The starting design is a nanobody modelled against the minor tail protein of Marvinvirus, with its CDR3 lying along the target's N-terminal helix.

Target: MLTEVDIEARIEAGRSAAESAAAHGPIEHKPFGQTSPVIYPYTYWYVYGYNQYVDEVNGAGGSEE

Starting design: EVQLVESGGGVVQPGGSLRLSCAASGFISRFPFMYWYRQAAGIERELIASIDSSGSTYYVDSVKGRFTISRDNSENTMYLQMNSLRAEDTGLYYCAAVRVRRLGGTRVRWYWGQGTLVTVSS

Co-folded model of the target and the binder:
């Protein structure tokens, strides 16, 4: 079972990657592909965080979701 | 504050069926994933099924084909239909959910119910 801290860390890693990518041009969502919180949970939450940042940069607003 | 409450547990014969419910006090549409876990005596909780906000499901091999997870966002309730029950399915069944928030940083919270007991007796 992933802890809250483990999930937070993966989300923040994804956000940081998106921030770095944004410095080099426009960014868009990454696909989740075959990941899920069960099968490839660390990759899933990384992509979740990446896409969260993309939404913020592209003007979607800061949603809790 | 979100609370999860399971119901529907009971005593059933092998081969029987039970339907568990997990009622939430908040909008379940806000949870990217919801889960059913079970715990037999002396064992750590094990994941048995999960469902995401789009309705995509996952099952561990031991329950695949026998158990069906579903969610009804309008009723704020997740369900577990358990068919072809076996003695090894006996245990305390928990629903769980993950919420992700941005509150000065990323905040993740696990929510757990108190569990509902399922006993499959021969």
């Amino acid at each position: 079972m992933l802890t809250e801290v483990d999930i937070e860390a993966r989300i923040e890693a994804g956000r940081s990657a998106a921030e770095s990518a944004a410095a080099h041009g426009p960014i868009e969502h990454k696909p989740f592909g075959q990941t899920s919180p069960v099968i490839y949970p660390y990759t899933y939450w990384y992509v979740y965080g990446y896409n969260q940042y993309v939404d913020e940069v592209n003007g979607a607003g800061g949603s809790e979701e | 504050e979100v609370q999860l409450v399971e119901s529907g547990g009971g005593v059933v014969q092998p081969g029987g069926s039970l339907r568990l419910s997990c009622a939430a006090s908040g909008f379940i549409s806000r949870f990217p994933f919801m889960y059913w876990y079970r715990q037999a005596a002396g064992i750590e909780r094990e994941l048995i099924a999960s469902i995401d906000s789009s309705g995509s499901t996952y099952y561990v091999d031991s329950v695949k084909g026998r158990f069906t997870i579903s969610r009804d966002n309008s009723e704020n309730t997740m369900y577990l239909q358990m068919n072809s029950l076996r003695a090894e399915d006996t245990g305390l069944y928990y629903c769980a959910a993950v919420r992700v928030r941005r509150l000065g940083g990323t905040r993740v919270r696990w929510y757990w119910g108190q569990g509902t007991l399922v006993t499959v007796s021969s």

Numbering is sequential along each chain, not by an antibody scheme. Binder Thr106, Val108 and Trp110 follow the target from Glu12 back to Met1. Binder Pro32, Phe33, Val98 and Val100 meet an aromatic helix bearing Tyr44, Trp45 and Tyr48, while binder Leu47 and Tyr58 rest on the target loop around Val38. All structures are computed, and each effect on binding is judged from a prediction of the interface, not measured.

The first design is Ser29Lys + Val100Arg + Val108Arg + Trp110Tyr. Ser29 has no lasting contact, but Val100 touches target Ile11, Trp45 and Tyr48, and Val108 and Trp110 both cover target Glu4 and Ile7. The combination is expected to reduce affinity relative to the start, which remains the template, the best design so far. No reliable pose emerges, though long, charged arginines plausibly fit poorly where valines met nonpolar surface.

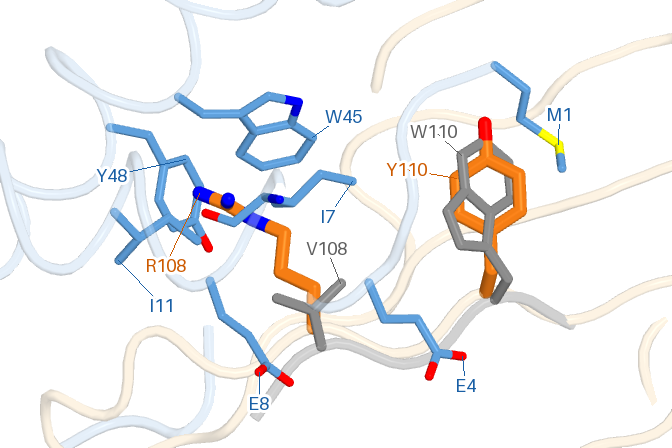
Trp110Tyr and Val108Arg are overlaid on the template's pose near target Met1, Glu4 and Ile7, with old side chains gray, new ones orange and target residues blue. Each close-up shows one of several predicted models, with close polar atoms joined by dashes; the text goes by what most predictions agree on, which may be fewer bonds.

Next comes Phe33Leu + Arg101Asn + Thr106Arg + Val108Ser. Phe33 touches target Pro37 and Tyr44, Arg101 meets target Glu64, and Thr106 and Val108 hydrogen-bond to target Glu12 and Glu8, respectively. The result is a predicted loss. The binder's placement is uncertain, so disruption of the close fit along the helix is only a possible cause.

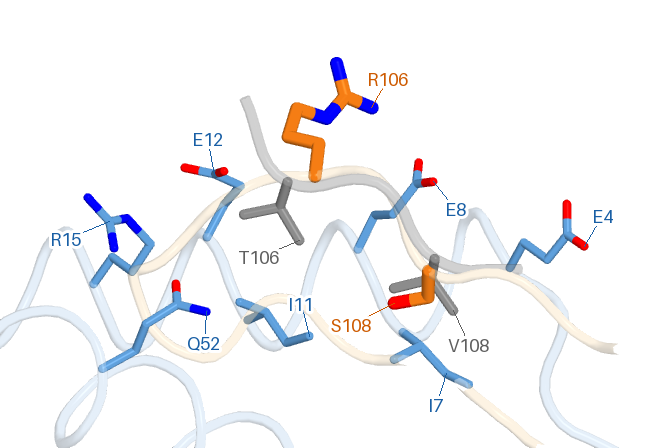
Val108Ser and Thr106Arg are overlaid on the template's pose beside target Ile7, Glu8 and Glu12.

Val100Ile + Thr106Val + Arg109Thr alters the valine and threonine flanking target Ile11, and an arginine that grazes target Glu4. Affinity is expected to fall. There is no dependable pose to inspect, but valine lacks the hydroxyl with which Thr106 can bond to target Glu12, and isoleucine may crowd position 100.

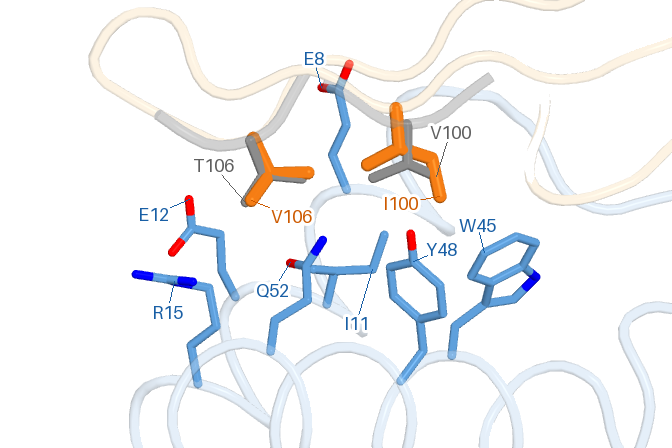
Thr106Val and Val100Ile are shown with target Ile11, Glu12 and Tyr48.

In Val100Lys + Arg101Lys + Arg102Glu, the old residues touch the target's aromatic helix, Glu64 and Arg15, respectively, and Arg102 also forms a salt bridge with target Glu12. This is a predicted loss. The model cannot place the binder confidently; a charge at nonpolar position 100 and an acid facing Glu12 could both contribute.

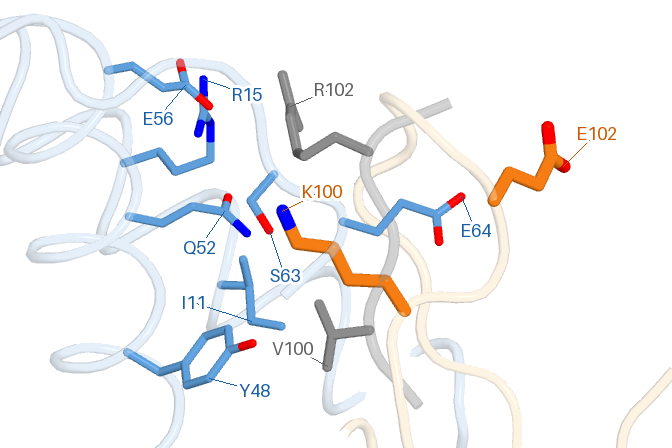
Val100Lys and Arg102Glu are overlaid on the template's pose near target Ile11, Arg15 and Tyr48.

Arg30Lys + Pro32Val + Ser50Asp + Trp110Ile spans all three CDRs. Arg30 touches target Glu65, Pro32 meets target Tyr48, Ser50 grazes target Val38, and Trp110 covers target Met1, Glu4 and Ile7. A large predicted gain makes this design the template. Val32 reaches target Trp45 as well as Tyr48, Lys30 has no regular partner, and Asp50 only skims the loop. Ile110 keeps Met1 and the backbone hydrogen bond to Glu4, but gives up tryptophan's bond to target Leu2. A smaller side chain may settle more easily against the target's N-terminus, although no mutation is isolated here.

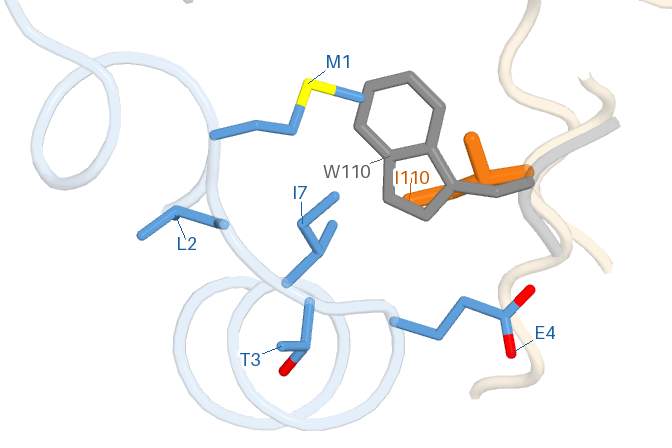
Trp110Ile is shown with target Met1, Leu2, Glu4 and Ile7.

Tyr35His + Val98Thr + Arg101Tyr replaces residues that touch target Met1, touch Trp45 and brush the acidic tail, respectively. Predicted affinity is essentially unchanged, and the template stays. His35 loses Met1, Thr98 keeps Trp45, and Tyr101 rests on target Glu64. Threonine's resemblance to valine in shape probably preserves that packing.

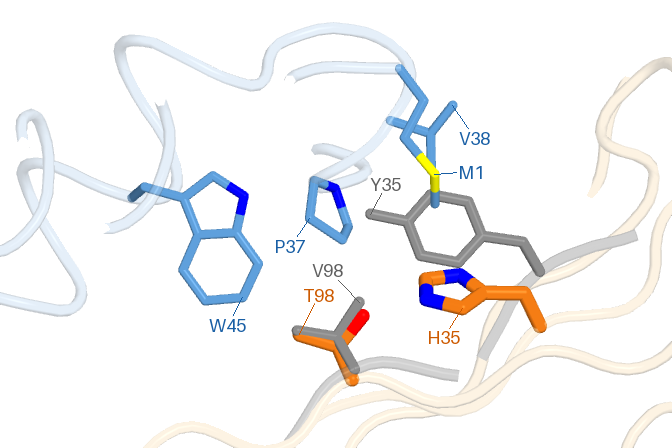
Tyr35His and Val98Thr appear with target Met1, Val38 and Trp45.

Asp50Trp + Thr106His + Arg109Lys + Ile110Asn changes the lightly engaged Asp50 and Arg109, along with Thr106, bonded to target Glu12, and Ile110, against target Met1 and Glu4. It is expected to reduce affinity sharply. No trustworthy pose results, but bulky rings at 50 and 106 or lost nonpolar packing at 110 could be responsible.

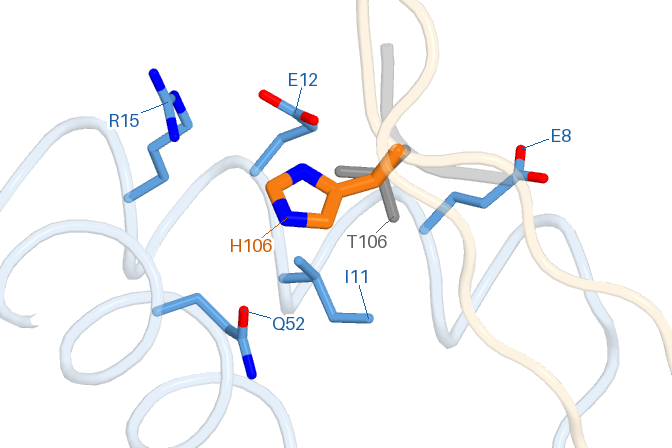
Thr106His is shown with target Glu8, Ile11 and Glu12.

The next design is Asp50Tyr + Tyr58Gln + Val100Met. Asp50 skims the target loop, Tyr58 lies on its Ser36 and Ile39, and Val100 spans target Ile11 and Tyr48. The predicted loss is large. Tyr50 meets target Pro37 and Val38, and Gln58 hydrogen-bonds to Ser36, but Met100 loses Ile11 and binder Arg102 loses its salt bridge to Glu12. The new loop contacts may come at the expense of CDR3's seating.

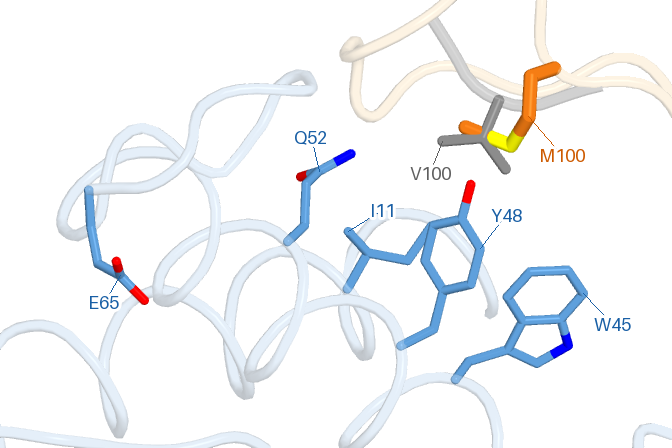
Val100Met appears among target Ile11, Trp45 and Tyr48.

Val32Pro alone restores the starting residue where valine touches target Trp45 and Tyr48. No appreciable change in affinity is expected, and the template keeps valine. Proline touches the same rings, suggesting that either compact nonpolar residue serves and that Pro32Val contributed little to the earlier gain.

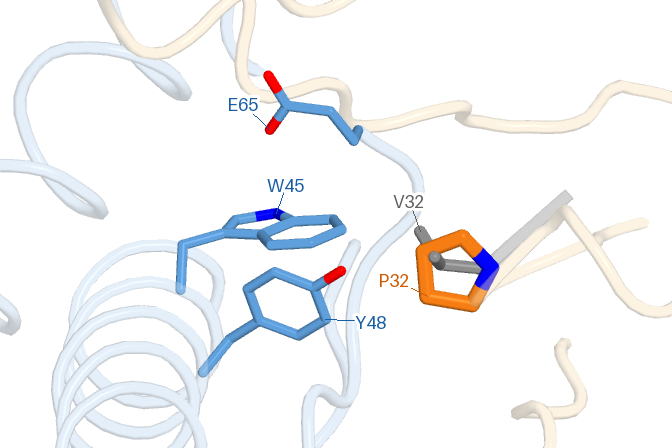
Val32Pro is shown against target Trp45 and Tyr48.

In Lys30Arg + Phe33Met + Tyr58Ser, the outgoing lysine has no stable contact, Phe33 touches target Pro37, and Tyr58 touches target Ser36 and Ile39. The design is expected to enhance affinity and becomes the template. Met33 lies against target Tyr44 and Trp45, and binder Tyr35 gains a hydrogen bond to Trp45. Arg30 stays free, and Ser58 just reaches target Tyr40. Flexible methionine may fit the aromatic helix better, though the credit cannot be divided.

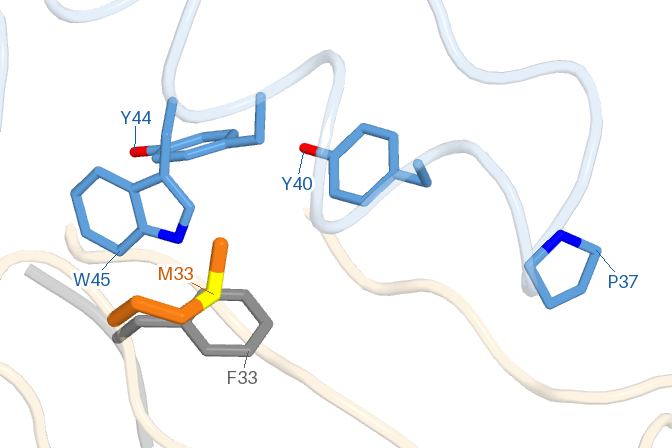
Phe33Met is shown with target Pro37, Tyr44 and Trp45.

Val32Lys changes a residue now touching target Tyr44, Trp45 and Tyr48. A predicted loss follows. Lys32 still lies against Trp45 and Tyr48 and makes a backbone hydrogen bond to Tyr44, so the contacts offer little explanation. Partly burying a charge among the rings may be the cost.

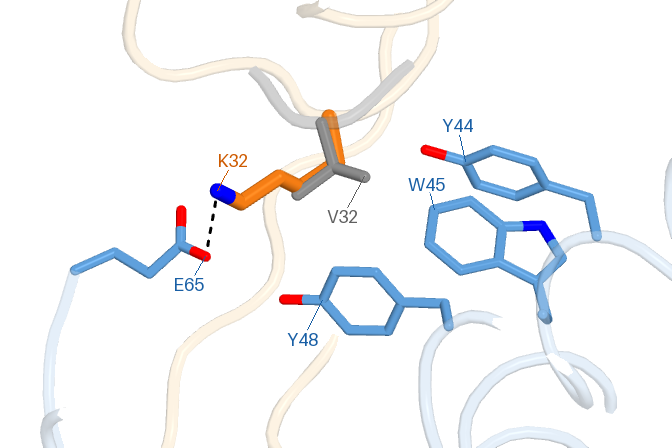
Val32Lys appears beside target Tyr44, Trp45 and Tyr48.

Ile110Asp replaces a side chain that rests on target Thr3, Glu4 and Ile7 in this template. The mutation is expected to reduce affinity. Asp110 retains the backbone hydrogen bond but loses Thr3 and Ile7 and brings a negative charge close to Glu4. Repulsion and reduced packing are the likely causes.

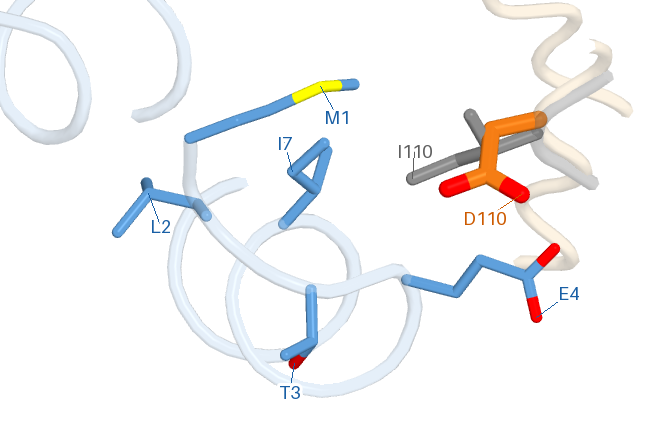
Ile110Asp is shown with target Thr3, Glu4 and Ile7.

Asp50Ser restores the starting serine where aspartate now touches target Tyr40. This brings a predicted gain and is carried into the template. Ser50 only brushes target Pro37 and Val38, but binder Met33 gains Pro37, and binder Leu47 and Ser58 gain Val38. A small, neutral residue seems to let its neighbours close onto the loop, so the earlier gain may have come despite Asp50.

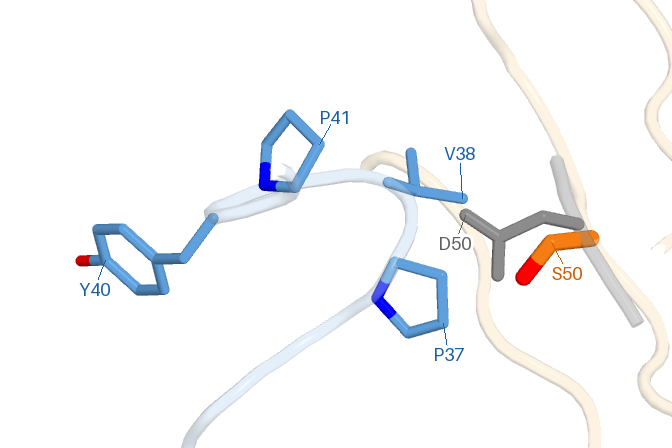
Asp50Ser appears beside target Pro37, Val38 and Tyr40.

Ser50Gly + Tyr59Val + Val100Ala + Gly105Asp follows. Ser50 and Tyr59 graze the target loop, Gly105 grazes target Glu12, and Val100 spans target Ile11 and Tyr48. Predicted affinity drops. All the new residues make only glancing contact, and binder Arg102 loses its salt bridge to Glu12. Alanine is probably too short to link the helices, and Asp105 adds negative charge near an acidic surface.

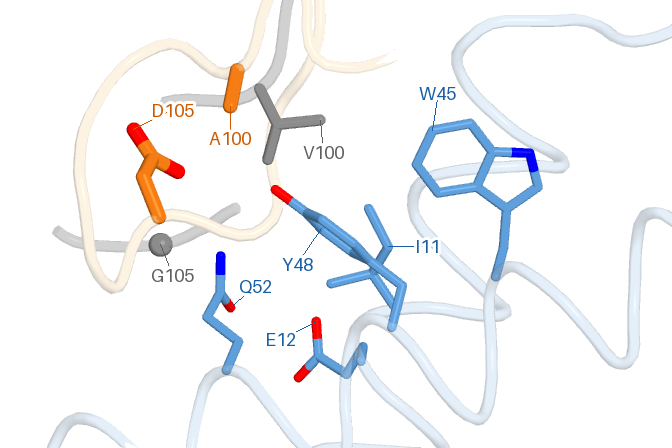
Val100Ala and Gly105Asp are shown with target Ile11, Glu12, Tyr48 and Gln52.

Met33Phe + Tyr35Ile + Ser50Trp replaces the methionine on target Pro37, Tyr44 and Trp45, the tyrosine bonded to Trp45, and the serine beside the loop. The outcome is a large predicted loss. Phe33 misses Tyr44, Ile35 has no persistent contact, and Trp50 meets Pro37 while binder Ser58 and Val60 lose target Val38. Both the missing hydrogen bond and crowding at the loop may matter.

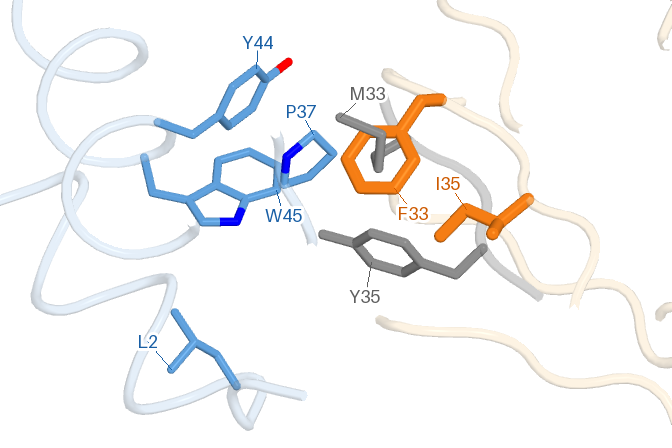
Met33Phe and Tyr35Ile appear with target Pro37, Tyr44 and Trp45.

Ser50Arg alone lengthens the residue that brushes target Pro37 and Val38. It is expected to reduce affinity. Arg50 touches target Ile39 and hydrogen-bonds to its backbone, but binder Met33 loses Pro37, and binder Leu47 and Ser58 lose Val38. These are the contacts that arrived with serine, and the new bond apparently does not make up for them.

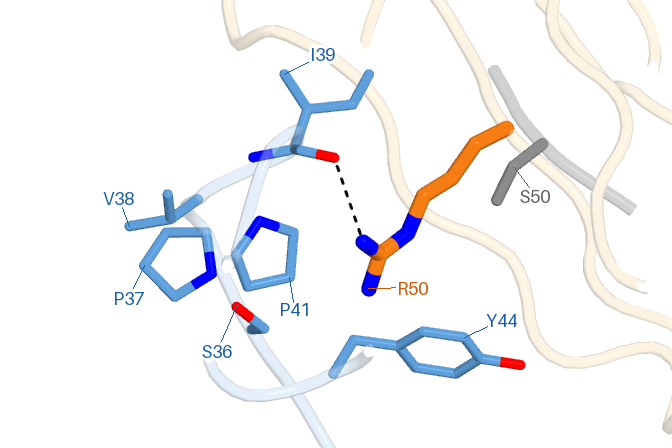
Ser50Arg is shown with target Pro37, Val38 and Ile39.

In Tyr59Phe + Arg109Thr + Ile110Arg, the old tyrosine skims the loop, Arg109 forms a salt bridge with target Glu4, and Ile110 touches target Thr3 and Glu4. Predicted affinity holds about level, and the template stays. The salt bridge goes, as does binder Tyr35's bond to Trp45, while Arg110 keeps the backbone bond to Glu4 and adds a hydrogen bond to the backbone of target Leu2. These changes may offset each other.

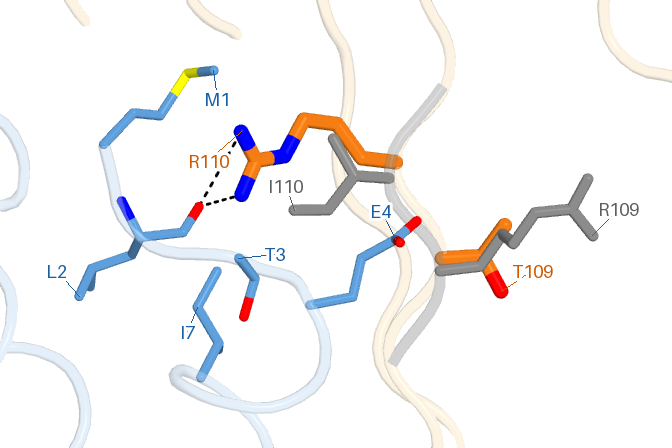
Ile110Arg and Arg109Thr appear with target Leu2, Thr3 and Glu4.

The best design overall is the template produced by Asp50Ser, which differs from the start by Pro32Val + Phe33Met + Tyr58Ser + Trp110Ile. It shows a large predicted gain over the start, with an interface modelled at moderate confidence.

Final design: EVQLVESGGGVVQPGGSLRLSCAASGFISRFVMMYWYRQAAGIERELIASIDSSGSTSYVDSVKGRFTISRDNSENTMYLQMNSLRAEDTGLYYCAAVRVRRLGGTRVRIYWGQGTLVTVSS

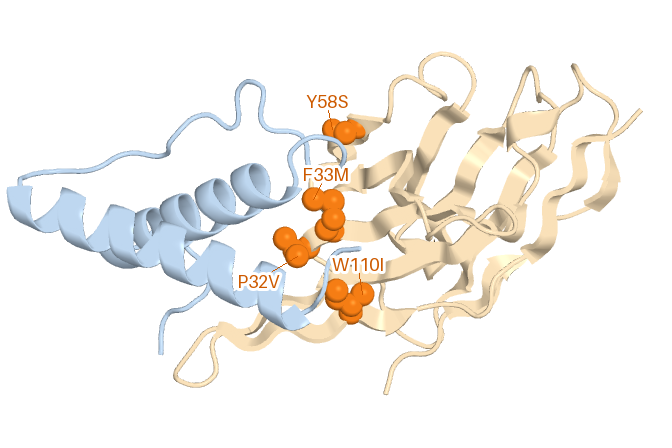
The final complex is shown with the target pale blue, the binder pale orange and side chains that differ from the start as orange spheres.

Against this target, the predictions favor a CDR3 that follows the acidic N-terminal helix, with backbone hydrogen bonds from binder positions 106, 108 and 110 and a salt bridge from Arg102 to target Glu12. Val100, Thr106 and Val108 appear worth keeping: every design replacing them shows a predicted loss, though always alongside other mutations. Position 110 suits isoleucine and tolerates arginine in one combination, but disfavors aspartate beside target Glu4.

On the aromatic helix, the predictions favor compact valine or proline over lysine at binder position 32, and the best design sets Met33 and Tyr35 against target Trp45. At the loop, they favor a small, neutral serine at binder position 50, which appears to leave room for its neighbours to reach target Pro37 and Val38. Charged or bulky side chains there are best avoided, even when they make contacts of their own.